# Side-chain requirements for a nanobody against CheD

A binder at this site on CheD, a probable chemoreceptor glutamine deamidase from Desulfuromonadaceae, faced a mixed chemical problem: greasy loop residues lay beside an exposed strand bearing lysines and an arginine. Hydrophobic surface, backbone hydrogen-bonding groups and positive charge all needed suitable partners. All structures and binding outcomes described here were computed, and none was measured experimentally.

Target sequence: MTPLEQLPKIYLKPGELTINEHPAEVATVLGSCVAVTLYSPRHIVGAICHAMLPQGGKRGGFKYVDGALFHMLECFERLGISRDEIEAKLFGGSDMFPVLHPTKVNTVGRQNIAMAQQLLQEEGLVPRVADVGGRQGRKLIFYPHTGEVFLKRLKKTWRDG

Starting nanobody: QVQLQESGGGLVQAGGSLRLSCAASGHTISGDDVGWFRQAPGKEREFVGAINVKAGYTSYADSVKDRFTISRDNAKNTVYLEMNNLKPEDTAVYYCAALRLEYDSSGELVFVYYWGQGTQVTVSS

Predicted structure:
């Protein structure tokens, strides 16, 4: 097993995804965006996306939850990975700006969570972990060869002009 | 240092329109989220709306939906709040805020909020 400090390090930017058949360390930071991880323990393949917006249709690309998720599932299908062996996890979707009445604002973070949960359910995937919502950003480190996700909530600080 | 400056406030008759600007200096806001807030006398600061500047996605509080529009001009490093059909209850100091991901002095990633100074909007009946 490659020591963690020697693994290829990938920083996943908003609107990107990666599918890895080899050991790696994939880091990303989530505010209102969501990350979905998919992992096949049988094939030792992991995928992660960083989606910014809920829905863009088939050709909308990976900034959309639907585009990213369907692409990762399609790639898993081409690799011979069936749905029943996929471990899914869902993270992010924070409300990063203070709102007085959170239930009265359907923020983009909440829309991203709802879309991801809906699409995973429609694909027969129940997330093993869902760490979503709240008001803090998250830093994730995903290991596609083990399916593990390490999560740290990020501090907030204020700068007045 | 990042600074945000609101402008475009003033006195307007009910039913009128104003366009507020939030100009950033000291950094480019094209990768940021920007929010608009307002505070009426004796009340808590309330959310008005926000834009993800990179994606152009907007959201609004119900009280201003259909009347207010947020837009951006990345070339001018500026976000706008266009306010139409103004009502006396829209009277407030309006603030913008930018949300950035930065490294702190210890090398840890943090989310940093930058607030503007505010601009007064007064809607007469």
């Amino acid at each position: 097993m490659t020591p963690l400090e020697q693994l290829p390090k990938i920083y996943l930017k908003p609107g990107e995804l990666t599918i890895n058949e080899h050991p790696a360390e994939v880091a990303t930071v989530l505010g209102s965006c969501v990350a979905v991880t998919l992992y096949s323990p049988r094939h030792i393949v992991g995928a992660i996306c960083h989606a910014m917006l809920p829905q863009g249709g088939k050709r909308g690309g990976f900034k959309y939850v639907d585009g990213a998720l369907f692409h990762m599932l399609e790639c898993f299908e081409r690799l011979g990975i069936s749905r029943d062996e996929i471990e899914a996890k869902l993270f992010g979707g924070s409300d990063m700006f203070p709102v007085l009445h959170p239930t009265k604002v359907n923020t983009v973070g909440r829309q991203n969570i709802a879309m991801a949960q809906q699409l995973l359910q429609e694909e027969g995937l129940v997330p093993r972990v869902a760490d979503v919502g709240g008001r803090q950003g998250r830093k994730l480190i995903f290991y596609p060869h083990t399916g593990e996700v390490f999560l740290k909530r990020l501090k907030k600080t204020w700068r007045d002009g | 240092q990042v600074q945000l400056q609101e402008s475009g406030g003033g006195l307007v008759q009910a039913g009128g329109s104003l366009r507020l600007s939030c100009a950033a200096s000291g950094h480019t806001i094209s990768g940021d989220d920007v929010g608009w807030f307002r505070q009426a006398p004796g009340k808590e600061r309330e959310f008005v709306g926000a834009i993800n500047v990179k994606a152009g996605y907007t959201s609004y509080a119900d009280s201003v939906k259909d009347r207010f529009t947020i837009s951006r001009d990345n070339a001018k490093n500026t976000v706008y709040l266009e306010m139409n059909n103004l009502k006396p209850e829209d009277t407030a100091v309006y603030y913008c805020a930018a949300l950035r991901l930065e490294y702190d002095s210890s090398g840890e990633l943090v989310f940093v909020y930058y607030w503007g100074q505010g601009t007064q909007v007064t809607v007469s009946s």

Numbering is sequential along each chain, not by an antibody scheme. Every mutation was made in the binder, and each design was built on and compared with the running best.

## 1. Lys54Ala, Ala55Asp and Tyr113Val

In CDR2, Lys54 lay against target Met52 and Ala55 against target Leu53. In CDR3, Tyr113 touched target Met96, Phe97, Lys156 and Trp158 and hydrogen-bonded to the Met96 backbone. Together, the mutations were predicted to be neutral for binding and were not kept. Ala54 and Asp55 made little contact. Val113 lost target Met96 and Phe97 but retained backbone bonds to target Thr157 and Arg159, suggesting that strand pairing mattered more than the ring.

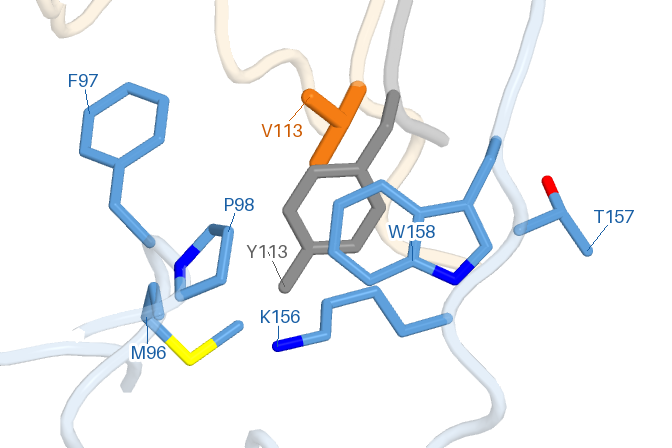
Tyr113Val near target Met96, Phe97 and Trp158, with the old side chain gray, the new one orange and target residues blue. Each close-up shows one of several predicted models, with close polar atoms joined by dashes; the discussion ignores those that don't recur across predictions.

## 2. Asn52Leu and Ser59Thr

Asn52 in CDR2 only grazed target Met52, and Ser59 had no steady partner. Upon mutation, the modelled complex formed more readily, making this the running best. Leu52 reached target Val108, while Thr59 remained unengaged. The new hydrophobic contact was the likelier cause, although neither mutation was tested alone.

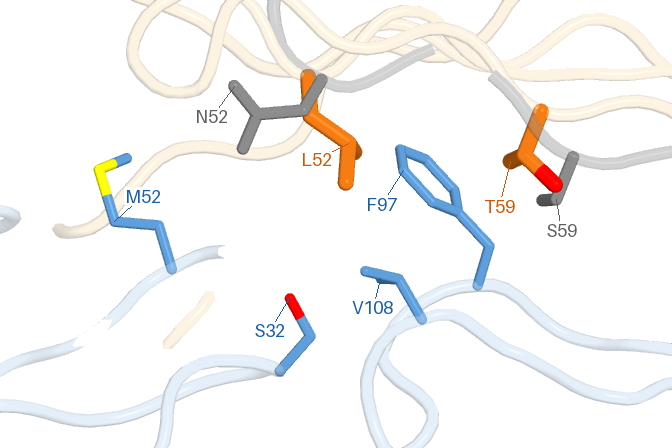
Asn52Leu and Ser59Thr with target Met52, Phe97 and Val108.

## 3. Val34Ile, Ala97Asn and Tyr113Pro

Val34 in CDR1 and Ala97 in CDR3 brushed target Phe97, while Tyr113 paired with the target strand. With these mutations engineered in, the target was predicted to find the binder a far looser partner, and no reliable arrangement emerged. Proline lacks an amide hydrogen and plausibly broke the pairing, though the other mutations may have contributed.

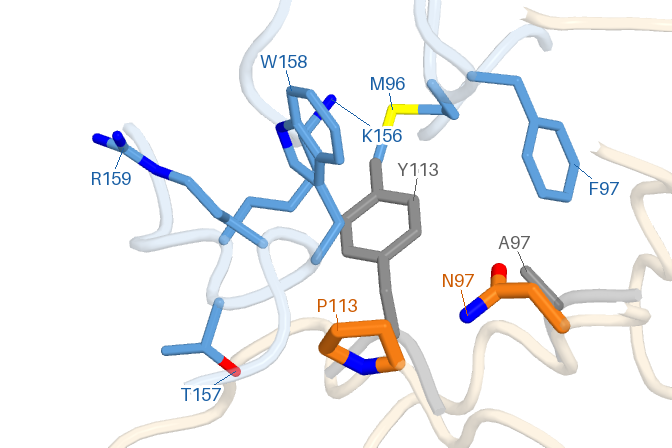
Tyr113Pro and Ala97Asn with target Phe97, Thr157 and Arg159.

## 4. Ala55Asp

Ala55 touched target Met52 and Leu53, and its backbone hydrogen-bonded to target Lys63. Per the model, binding moved downward relative to the running best. Asp55 formed a salt bridge with Lys63 but gave up that hydrogen bond and the Met52 contact, and binder Leu109 left target Lys139. The ion pair apparently did not repay these losses.

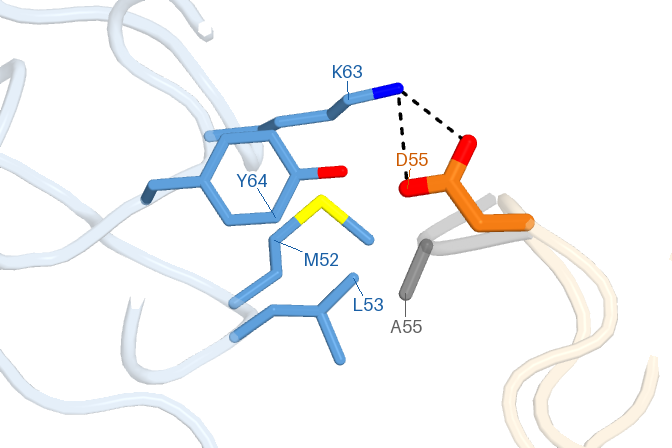
Ala55Asp with target Met52, Leu53 and Lys63.

## 5. Leu101Glu and Tyr113Val

Leu101 in CDR3 rested on target Val29, and Tyr113 reached target Met96 and Phe97. With both mutated, the modelled complex seemed just as tightly bound, and the running best stood. Glu101 scarcely met Val29, but binder Leu109 moved against it, perhaps compensating. Val113 again preserved the strand pairing.

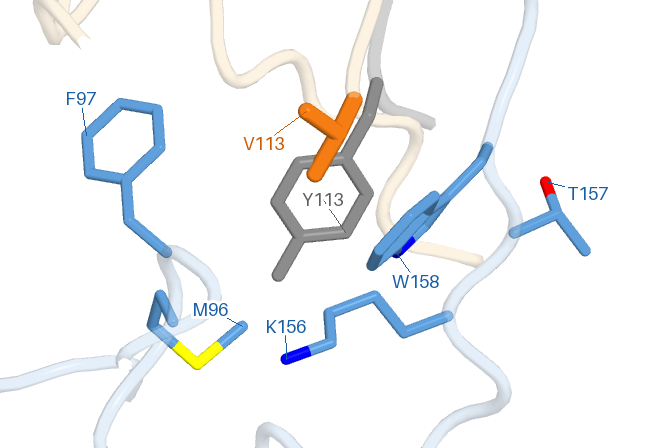
Tyr113Val with target Phe97, Lys156 and Trp158.

## 6. Glu108Leu

Glu108 in CDR3 formed a salt bridge with target Lys152. The variant's predicted affinity decreased. Leu108 hardly reached the lysine, so a useful charge pair had probably been surrendered with no packing in return.

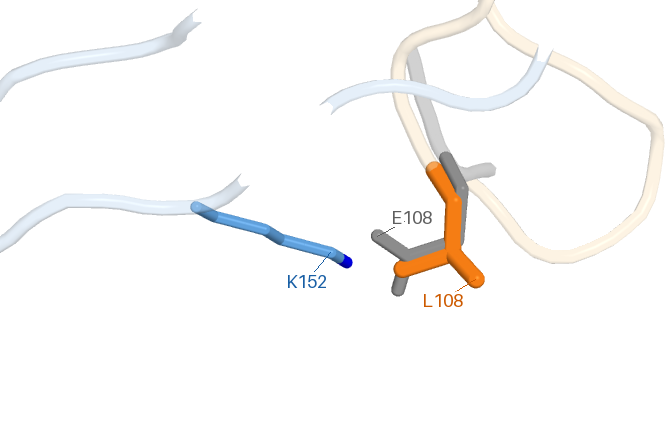
Glu108Leu beside target Lys152.

## 7. Leu52Asn and Lys54Val

Leu52 contacted target Val108, while Lys54 skimmed target Pro14 and Met52. The pair of mutations was predicted to be unfavorable for binding. Val54 settled against Met52, but Asn52 lost Val108. This agreed with design 2 in suggesting a hydrophobic preference at binder position 52, without isolating it.

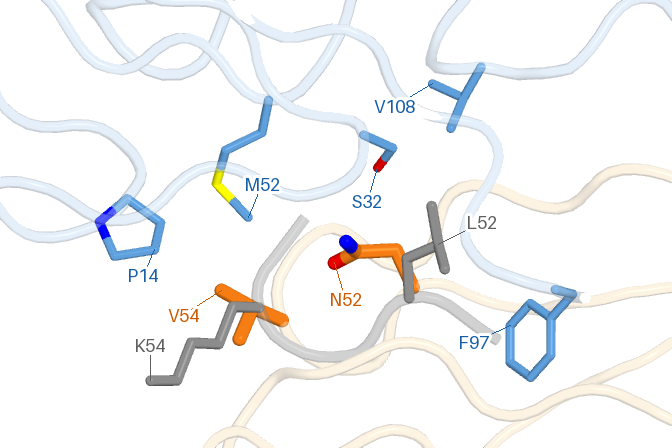
Leu52Asn and Lys54Val with target Pro14, Met52 and Val108.

## 8. Leu109Ile and Tyr113Lys

Leu109 in CDR3 touched target Lys139 and Leu154, and Tyr113 lay against target Phe97, Lys156 and Trp158. Upon mutation, the modelled complex formed far less readily and had no trustworthy geometry. Lys113 would have brought positive charge close to Lys156, a possible cause that could not be separated from the effect of Ile109.

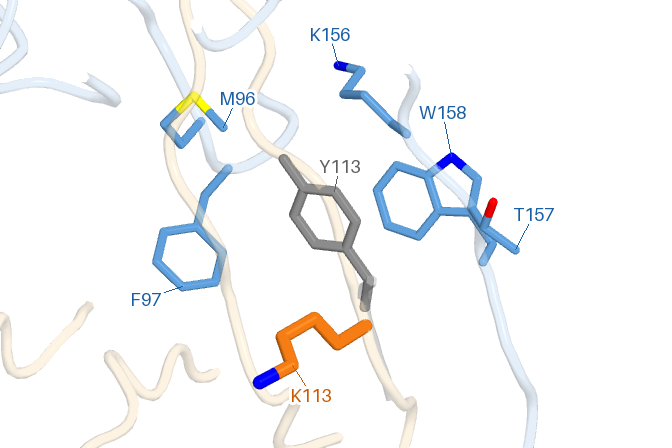
Tyr113Lys, laid onto the earlier design's pose, near target Phe97, Lys156 and Trp158.

## 9. Leu99Phe and Tyr114Leu

In CDR3, Leu99 covered target Met96 and Phe97, and Tyr114 both touched and hydrogen-bonded to target Arg159. The mutated binder was predicted to be a looser partner. Phe99 found no new neighbors, Leu114 lost the hydrogen bond, and binder Leu109 slipped off target Lys139 and Leu154. Either the missing hydroxyl or the added bulk could have been responsible.

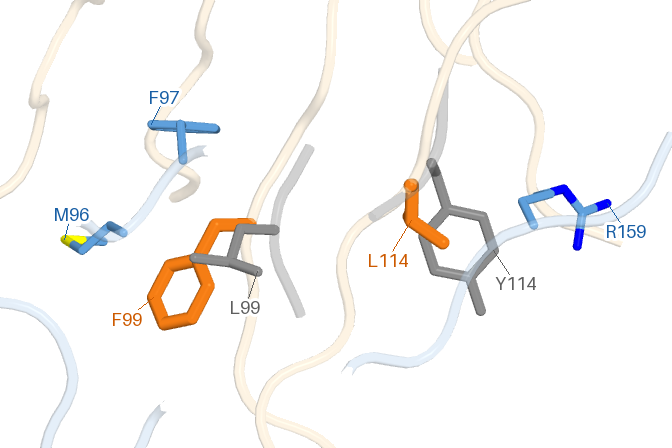
Leu99Phe and Tyr114Leu with target Met96, Phe97 and Arg159.

## 10. Ala55Trp and Phe111Val

Ala55 sat by target Met52, Leu53 and Lys63, while Phe111 in CDR3 nestled among target Val29, Met96, Gly137 and Leu154. Computed binding moved downward. Trp55 kept those neighbors but lost the backbone bond to Lys63. Val111 stayed paired with the target strand and touched target Lys156, yet no longer reached Val29 or Gly137, and may have underfilled the pocket.

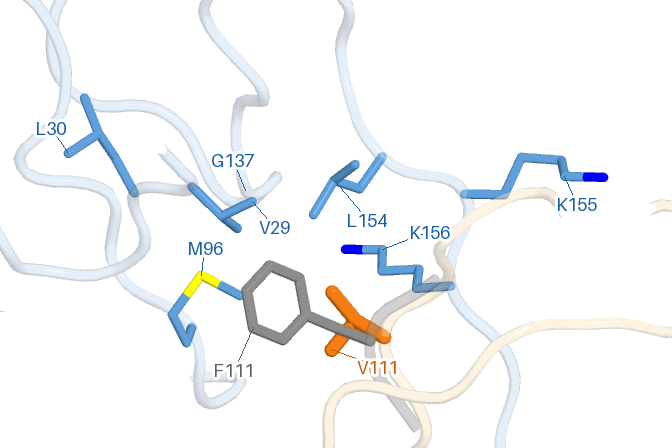
Phe111Val among target Val29, Met96, Gly137 and Leu154.

## 11. Ala50Gly, Glu108Phe and Val112Pro

Ala50 in CDR2 touched target Phe97, Glu108 paired with target Lys152, and Val112 in CDR3 lay against target Arg159. With these mutations, the modelled complex seemed far more loosely bound, and the binder could not be placed with confidence. Removing the acid had already proved costly in design 6; proline may also have distorted the paired strand, and glycine offered less packing.

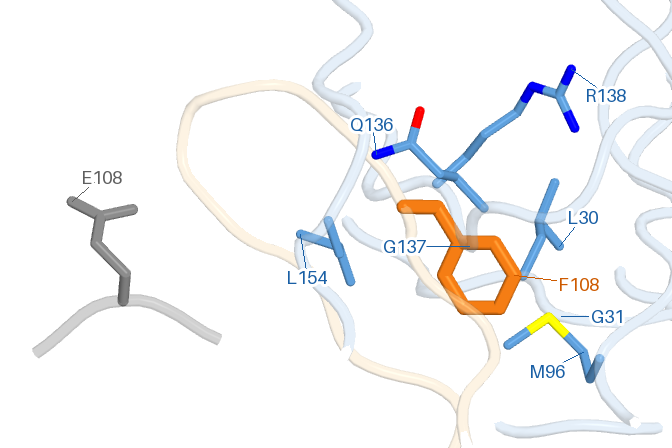
Glu108Phe, laid onto the earlier design's pose, near target Leu30, Gly137 and Leu154.

## 12. Phe111Trp and Tyr113Val

Phe111 occupied the pocket between target Val29, Met96 and Leu154, and Tyr113 extended toward target Phe97. The variant's predicted affinity increased, and it became the running best. Trp111 exchanged target Gly137 for Lys156, and both new residues kept their backbone bonds. Binder Phe47 and Ala50 left target Phe97 as binder Ala97 met it. Since Val113 had appeared in neutral designs, fuller packing by the indole was the likelier, though unproven, explanation.

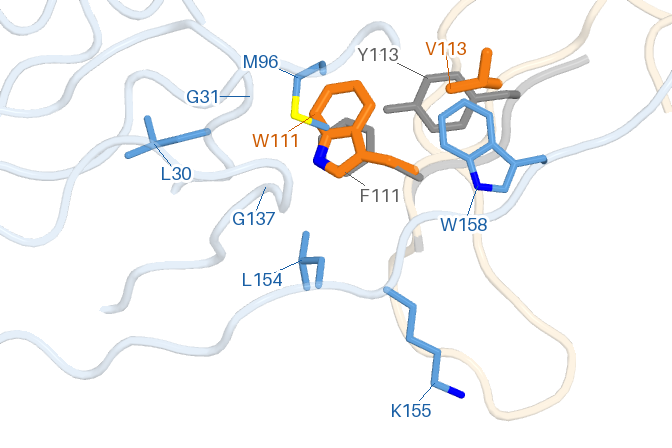
Phe111Trp and Tyr113Val with target Met96, Leu154 and Trp158.

## 13. Lys54Ala, Tyr57Phe and Leu109Pro

Lys54 was only marginally engaged, Tyr57 in CDR2 lay across target Leu53 and Val108, and Leu109 touched target Leu154. The combination was predicted to be favorable for binding and was carried forward. Ala54 met target Met52 and Leu53, displacing binder Ala55, which also lost its bond to target Lys63. Phe57 kept the tyrosine's contacts, Pro109 added target Val29, and binder Trp111 reached target Leu30. Closer hydrophobic packing probably helped, but no single mutation could be credited.

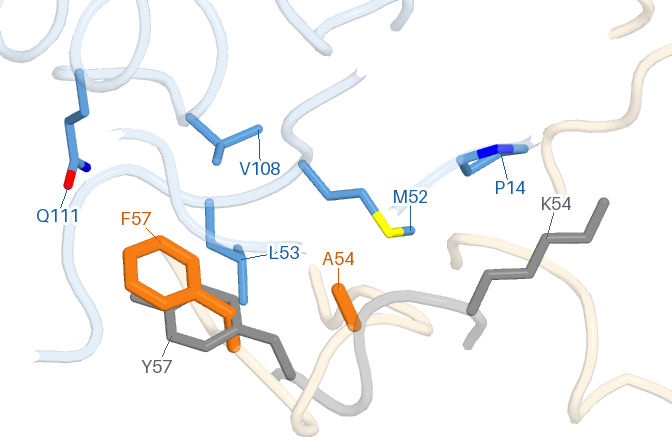
Tyr57Phe and Lys54Ala with target Met52, Leu53 and Val108.

## 14. Val110Leu

Val110 in CDR3 leaned on target Lys155. Upon mutation, the modelled complex formed as readily as before, and valine was retained. Leu110 made the same contact, so its extra carbon apparently found nothing more to cover.

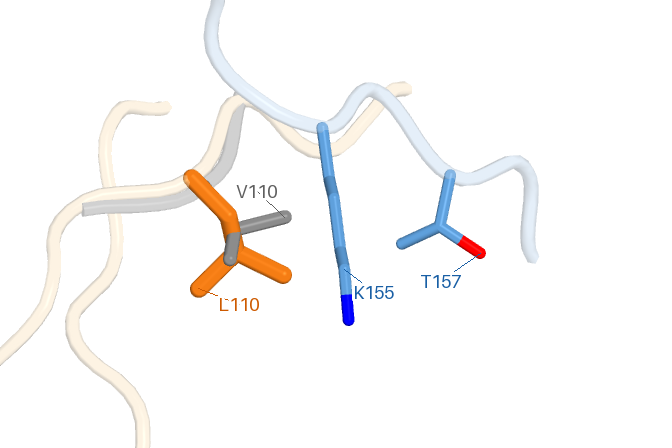
Val110Leu beside target Lys155 and Thr157.

## 15. Phe57Tyr, Leu99Lys and Tyr103Trp

Phe57 contacted target Leu53 and Val108, Leu99 covered target Met96 and Phe97, and Tyr103 in CDR3 grazed target Tyr11. The mutated binder was predicted to be a far looser partner. Tyr57 and Trp103 kept the same neighbors. Lys99 hydrogen-bonded to the Met96 backbone but approached the like charge of target Lys156, while binder Trp111 lost target Leu30 and Lys156. A cation on this greasy patch was the chief suspect.

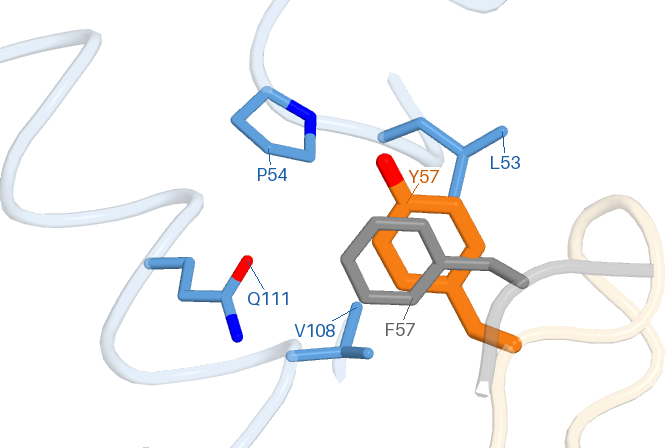
Phe57Tyr with target Leu53, Val108 and Gln111.

## 16. Leu99Arg and Pro109Glu

Leu99 rested on target Met96 and Phe97, and Pro109 on target Val29 and Leu154. Per the model, binding moved sharply downward. Arg99 hydrogen-bonded to the backbone of target Asp95 and Met96, and Glu109 formed a salt bridge with target Lys139, yet binder Trp111 again lost target Leu30 and Lys156. The new polar bonds probably could not offset placing charges against hydrophobic surface.

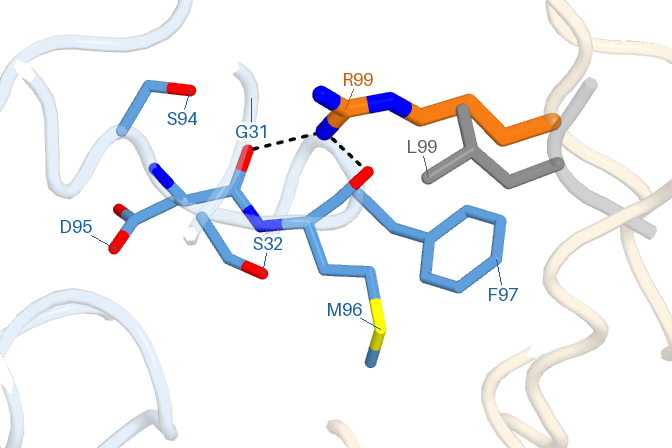
Leu99Arg with target Asp95, Met96 and Phe97.

## 17. Ala55Asp

Ala55 now only brushed target Leu53, Lys63 and Tyr64. With aspartate there, the modelled complex seemed more tightly bound, and the mutation was kept. Asp55 contacted Leu53, formed a salt bridge with Lys63 and hydrogen-bonded to Tyr64. Unlike in design 4, the alanine had little left to lose, and unlike in design 1, the acid found firm partners. Its value thus appeared to depend on how the surrounding loop sat.

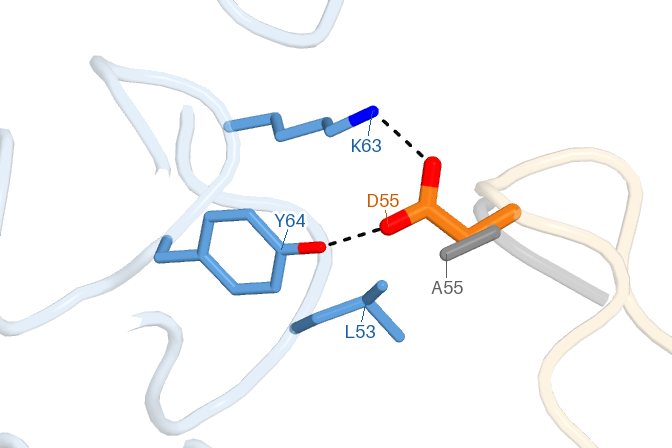
Ala55Asp with target Leu53, Lys63 and Tyr64.

## The final design and the preferences of the site

Design 17 was the overall best, with a confidently modelled interface and far better predicted binding than the start. It carried Asn52Leu, Lys54Ala, Ala55Asp, Tyr57Phe, Ser59Thr, Leu109Pro, Phe111Trp and Tyr113Val.

Final sequence: QVQLQESGGGLVQAGGSLRLSCAASGHTISGDDVGWFRQAPGKEREFVGAILVADGFTTYADSVKDRFTISRDNAKNTVYLEMNNLKPEDTAVYYCAALRLEYDSSGEPVWVVYWGQGTQVTVSS

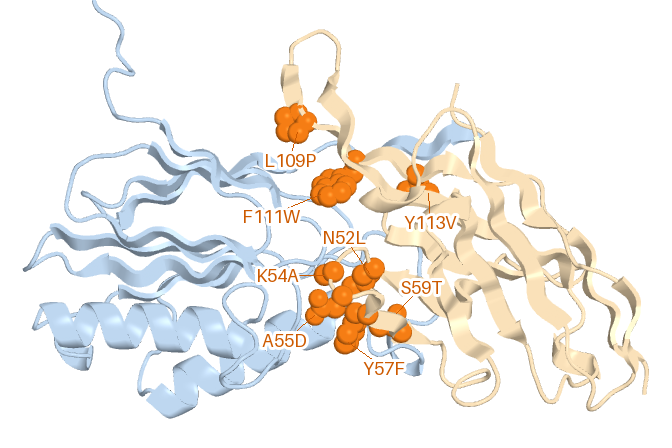
The final complex, with the target pale blue, the binder pale orange and side chains differing from the start as orange spheres.

The predictions favored a CDR3 whose backbone at positions 111, 113 and 115 paired with the target from Lys155 to Gly161. They favored a large aromatic at binder position 111, against target Val29, Met96 and Leu154, whereas valine sufficed at 113. Binder Leu99, with framework Phe37 and Phe47, covered the greasy target loop around Phe97. In CDR2, the favored combination was hydrophobic: Leu52, Ala54 and Phe57 against target Met52, Leu53 and Val108.

Polar groups were favored where they met a definite partner: binder Glu108 with target Lys152, and binder Asp55 with target Lys63 and Tyr64 once the loop allowed it. Binder Glu102 and Tyr114 also engaged target Arg159 in the final model. The predictions argued against removing the acid at binder position 108 and, on evidence from combined mutations only, against positive charge at 99 or 113, proline at 112 or 113, and a small side chain at 111.